Side-chain swaps in a nanobody against an archaeal DUF3860 protein

The target is a DUF3860 domain-containing protein from a Nitrosopumilales archaeon.

Target sequence: MANDKTADIQARIETLLKGEPLKSYSKEEIIDKLSDSYPNMEVERMLGEMEVSSSMTNSQSHVDSTCRGGTVYFQWR

Starting nanobody, numbered sequentially along the chain: QVQLQESGGGLVQPGGSLRLSCAASGLTSQIKAMSWYRQAPGKERELVATTSVLLDYAQYADSVKGRFTISRDNAKNTVSLQMNSLKPEDTAVYYCNLGTRESGRGVDYWGQGTQVTVSS

All structures and outcomes here come from computed predictions of the interface, and none from measurement.

The first candidate swaps L to I at position 55, in the binder's CDR2, where leucine packs against target residues L47, G48, V72 and F74. The predicted effect is positive, and this becomes the working design. Isoleucine keeps L47, G48 and F74, gives up V72 and reaches K27 and E44. Elsewhere, binder K32 gains a salt bridge to target D64. Branching nearer the backbone probably fits this largely hydrophobic patch better.

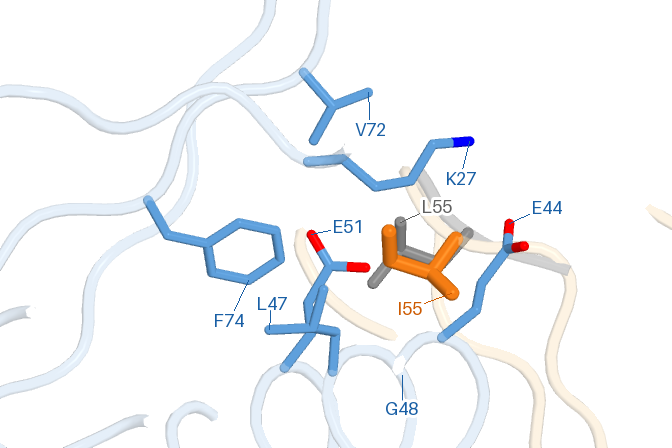
L to I at position 55, with the old side chain in gray, the new one in orange, and target residues including K27, E44, L47, V72 and F74 in blue. In every panel, a dashed line is a polar contact in that particular model; the text follows the consensus of the predictions, so the two can differ.

Next comes S to D at position 103, a CDR3 residue with no stable contact to the target. The predicted effect is neutral, so serine stays. Aspartate finds no lasting partner either, which suggests that the added charge sits in solvent.

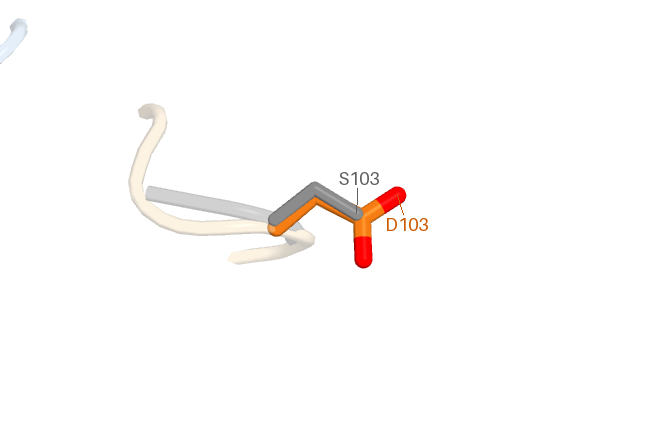
S to D at position 103, with no target residue near enough to draw.

In CDR2, Y57 lies against the target helix at R45, G48, E49 and V52. Swapping Y to F at position 57 makes no appreciable difference in silico, and tyrosine is kept. Phenylalanine touches the same residues, so the hydroxyl appears dispensable.

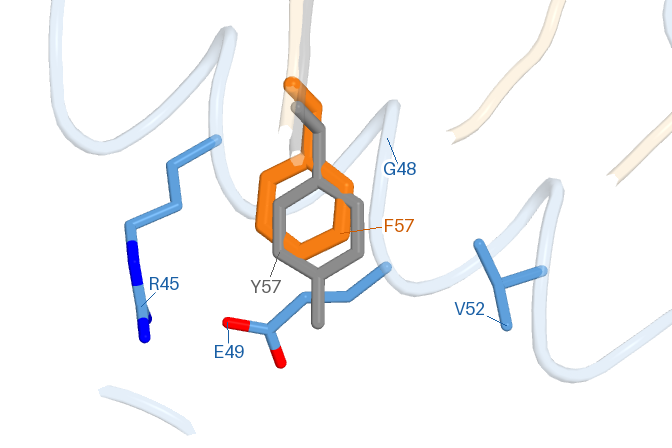
Y to F at position 57, beside target R45, G48, E49 and V52.

The following candidate has G to H at position 99, where the CDR3 glycine only grazes target S55. It underperforms badly in silico, and the prediction yields no reliable bound arrangement. There may simply be no room for a side chain here.

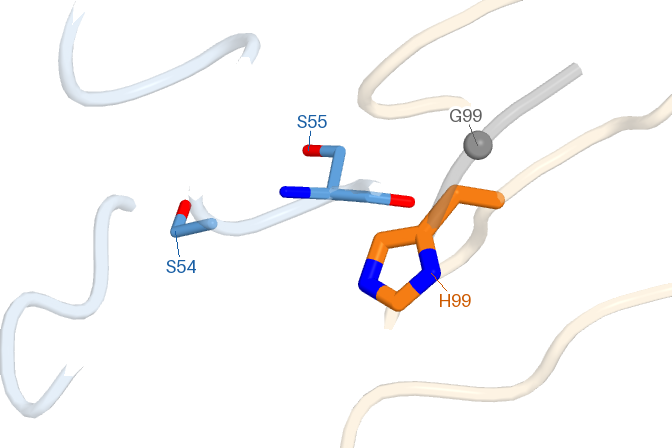
G to H at position 99, near target S54 and S55.

The working design's I55 rests on target K27, E44, L47, G48 and F74. With I to F at position 55, the predicted effect is strongly negative. The ring picks up target E51 and V72 and leaves E44, while binder K32 loses its salt bridge and binder V53 its backbone hydrogen bond to E51. The patch seems to suit a compact aliphatic group, with a ring pushing the neighboring residues out of place.

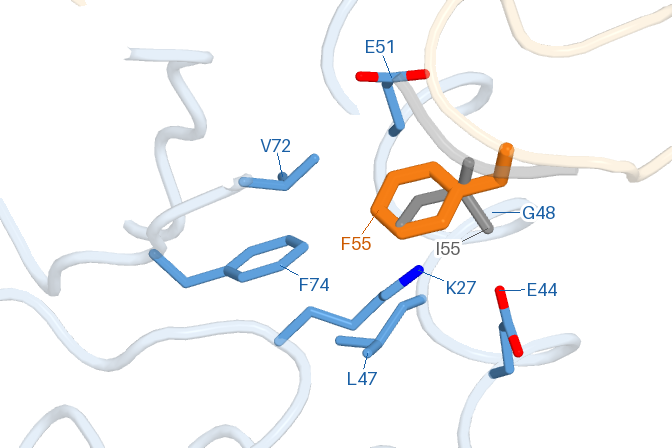
I to F at position 55, among target K27, E44, L47, E51, V72 and F74.

In CDR1, the methyl group of A33 sits against target V52. A candidate with A to D at position 33 underperforms by a wide margin in silico and cannot be placed on the target with confidence. Aspartate probably brings too much bulk, as well as an unpaired charge, to a snug nonpolar contact.

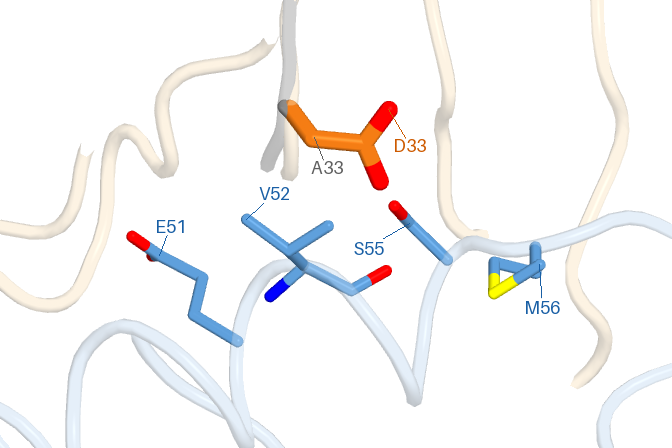
A to D at position 33, overlaid on the earlier design's pose, near target E51, V52, S55 and M56.

The swap Y to L at position 57 removes the ring that covers target R45, G48, E49 and V52. In silico it performs on a par with the working design, which is retained. Leucine touches only target E44, and binder G106 loses its backbone bonds to the target. However, binder Q59 now hydrogen-bonds to target E49, and binder V107 to the backbone of target S55. These gains may offset the losses.

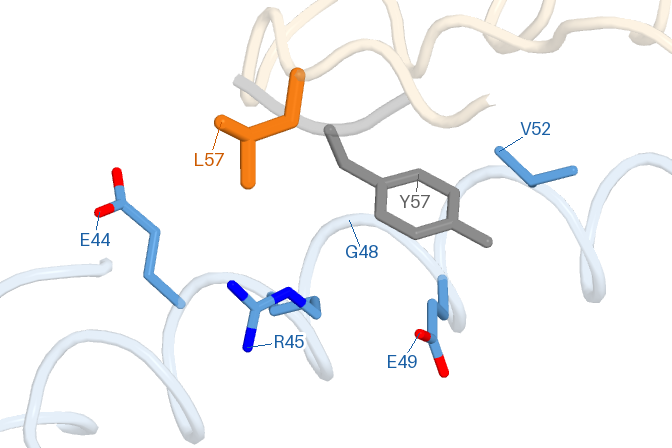
Y to L at position 57, with target E44, R45, G48, E49 and V52.

Binder L54, in CDR2, packs on target E51, S65, T66, C67 and V72, and its backbone hydrogen-bonds to E51. The predicted effect of L to I at position 54 is large and negative. Isoleucine keeps only the packing on E51 and V72, and the backbone bonds from binder positions 53 and 54 to E51 disappear. Its earlier branch likely crowds the loop and shortens its reach toward the target strand. The same swap can thus have opposite effects at adjacent positions.

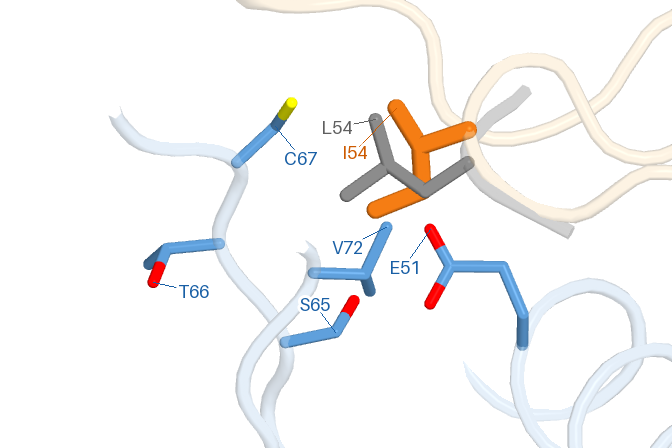
L to I at position 54, with target E51, S65, T66, C67 and V72.

Another candidate carries G to T at position 104, where CDR3 brushes target S59, Q60 and S61. The predicted effect is negligible, and glycine remains. Threonine makes the same faint contacts and skims target R77, so this position seems to have room to spare but little to grip.

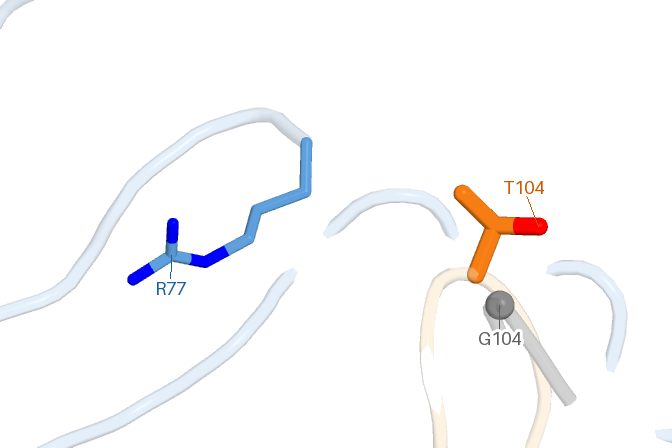
G to T at position 104, near target R77.

Binder S52, in CDR2, lies against target G48 and E51 and hydrogen-bonds to the glutamate. With S to N at position 52, the candidate severely underperforms in silico, leaving no trustworthy model of the complex. Asparagine can also form hydrogen bonds, but is probably too large this close to the helix.

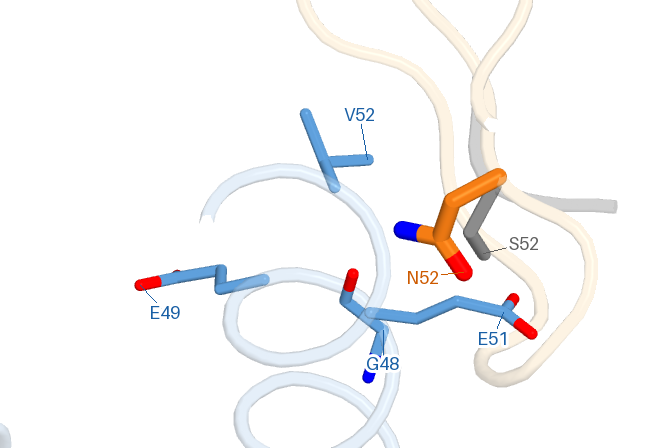
S to N at position 52, overlaid on the earlier design's pose, beside target G48, E49, E51 and V52.

Next is D to E at position 108, in CDR3, where aspartate packs against target T57. This candidate outperforms the working design in silico and replaces it, with I55 carried along. Glutamate packs on both M56 and T57 and hydrogen-bonds to the side chain and backbone of T57. The charge is unchanged, so the extra methylene likely helps by bringing the carboxylate within better reach of this target loop.

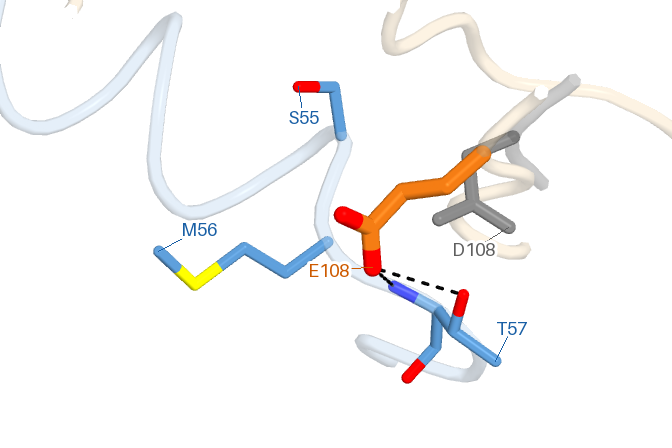
D to E at position 108, with target S55, M56 and T57.

The backbone of G106, in CDR3, hydrogen-bonds to the backbone of target N58 and S59. For G to N at position 106, the predicted effect is sharply negative. Those bonds vanish, and asparagine instead bonds to the backbone of target S54 and M56 while packing on S55 and M56. Binder K32 loses contact with target S55, and binder V53 its bond to E51. Accommodating the amide appears to disturb the other binder loops, at a cost the new bonds do not repay.

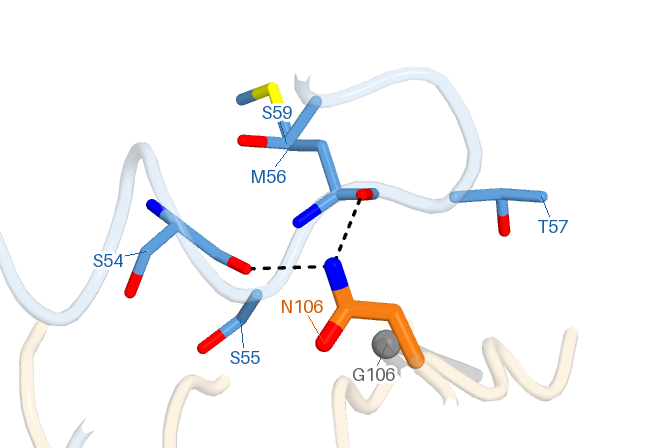
G to N at position 106, with the old binder overlaid on the new pose, near target S54, S55, M56, T57 and S59.

In the current working design, binder S52 packs on target G48 and E51. Swapping S to A at position 52 has a positive predicted effect, and alanine joins I55 and E108 in the working design. It only lightly touches target G48, E51 and V52, while binder K32 loses its salt bridge and binder V53 its bond to E51. The contacts do not explain the gain. Given the asparagine result, small size may matter more here than hydrogen bonding.

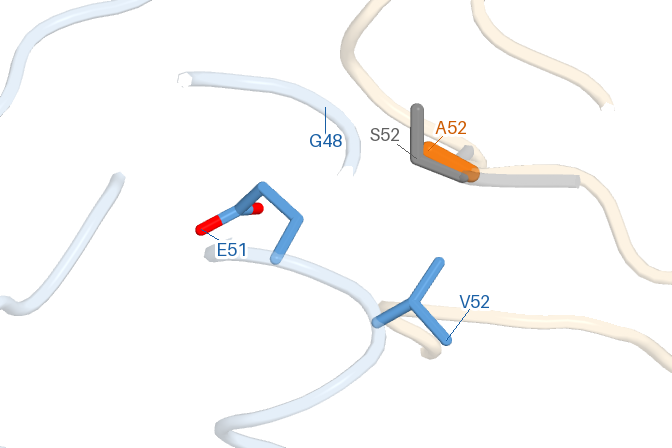
S to A at position 52, beside target G48, E51 and V52.

Binder T100, in CDR3, makes only glancing contact with target S55. A candidate with T to S at position 100 comes out level in silico and is not adopted. Serine is similarly loose against target S54 and S55, so the threonine methyl seems to contribute little.

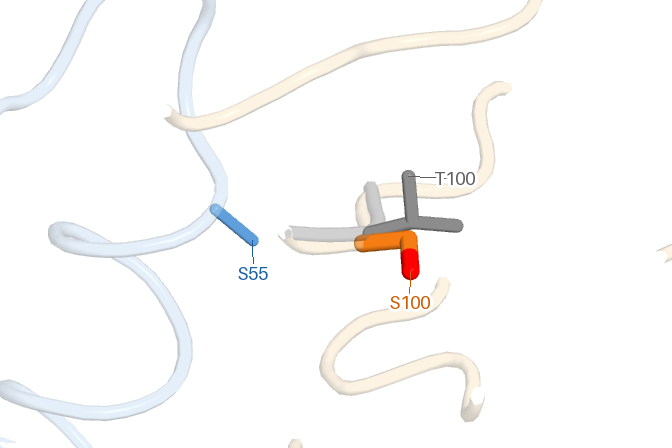
T to S at position 100, near target S55.

The swap G to L at position 99 again replaces the glycine that skirts target S55. The predicted effect is heavily negative, and no dependable binding pose emerges. Polar histidine and nonpolar leucine fare alike, which points to a lack of space or a backbone shape that needs glycine.

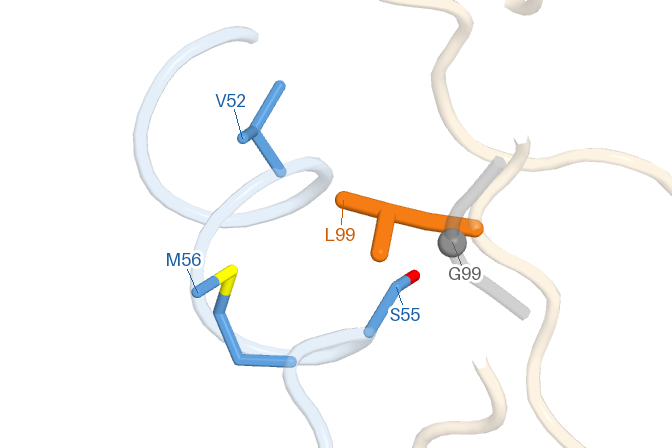
G to L at position 99, near target V52, S55 and M56.

In CDR3, V107 sits at the fringe of target S55 and M56. With V to L at position 107, the prediction is essentially unchanged, and valine stays. Leucine forms a backbone-to-backbone hydrogen bond with target S55, but its larger side chain finds no firm packing, which may be why nothing is gained.

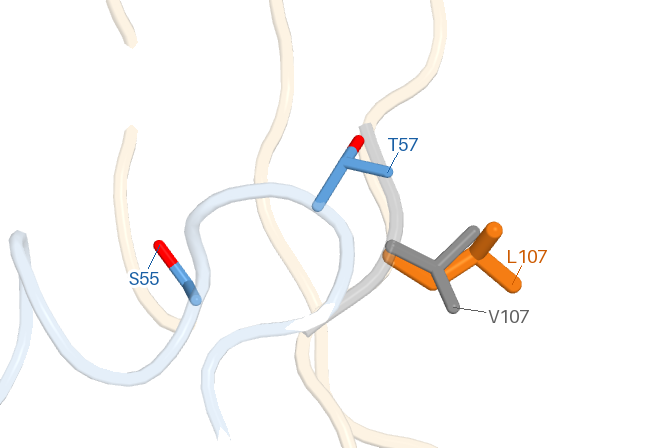
V to L at position 107, near target S55 and T57.

The swap A to L at position 33 enlarges the side chain facing target V52. This candidate greatly underperforms in silico. Leucine adds contacts with target S55 and M56, but binder G106 loses its backbone bonds to N58 and S59, and binder E108 no longer packs on M56. The extra bulk probably displaces CDR3. Together with the aspartate result, this suggests a size limit regardless of polarity.

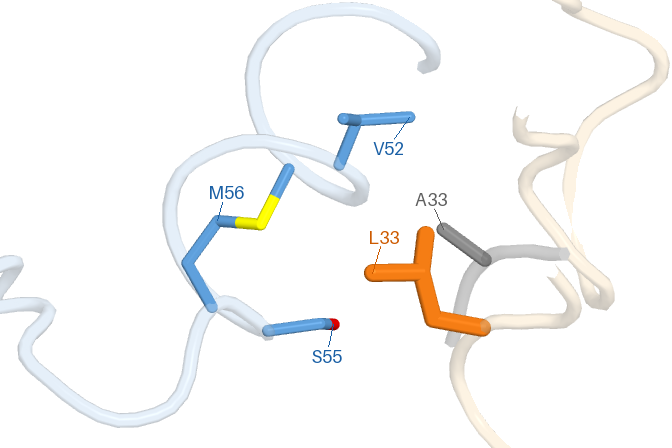
A to L at position 33, with target V52, S55 and M56.

With G to S at position 106, a small side chain is added where glycine pairs with the backbone of target N58 and S59. The predicted effect is neutral, and glycine is retained. Serine gives up that pairing, bonds to the backbone of target S54 and packs on S55, while binder R101 gains a salt bridge to target D64. The loop apparently can resettle around serine without the cost seen for the larger asparagine.

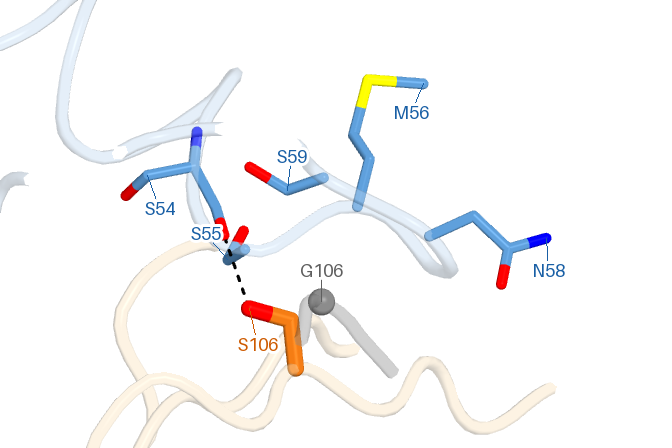
G to S at position 106, with target S54, S55, M56, N58 and S59.

The best design overall combines S to A at position 52, L to I at position 55 and D to E at position 108. It far outperforms the starting nanobody in silico, and its interface is predicted with confidence.

Final sequence: QVQLQESGGGLVQPGGSLRLSCAASGLTSQIKAMSWYRQAPGKERELVATTAVLIDYAQYADSVKGRFTISRDNAKNTVSLQMNSLKPEDTAVYYCNLGTRESGRGVEYWGQGTQVTVSS

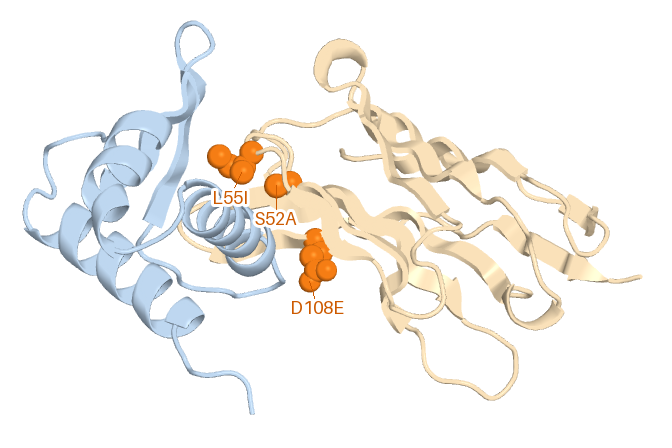
The final complex, with the target in pale blue, the binder in pale orange and the side chains that differ from the start as orange spheres.

Against this target, the predictions favor aliphatic side chains of the right shape in CDR2: binder L54 against target V72, and binder I55 against target K27, L47, G48 and F74. In CDR3 they favor glutamate at 108, long enough to engage target M56 and T57. The modelled interface also rests on binder K32 bonding to target S65, binder R101 bonding to the backbone of target S54 and S61, and binder G106 pairing with target N58 and S59, although K32 and R101 were never swapped. Binder Y57 covers the helix but tolerates phenylalanine or leucine, and binder positions 100, 103, 104 and 107 are indifferent to the swaps tried.

Close to the target helix, the predictions favor small binder residues: alanine at 33 and 52, glycine at 99, and glycine or serine at 106. They disfavor larger side chains at those positions, isoleucine at 54 and phenylalanine at 55, even when the swap creates new contacts.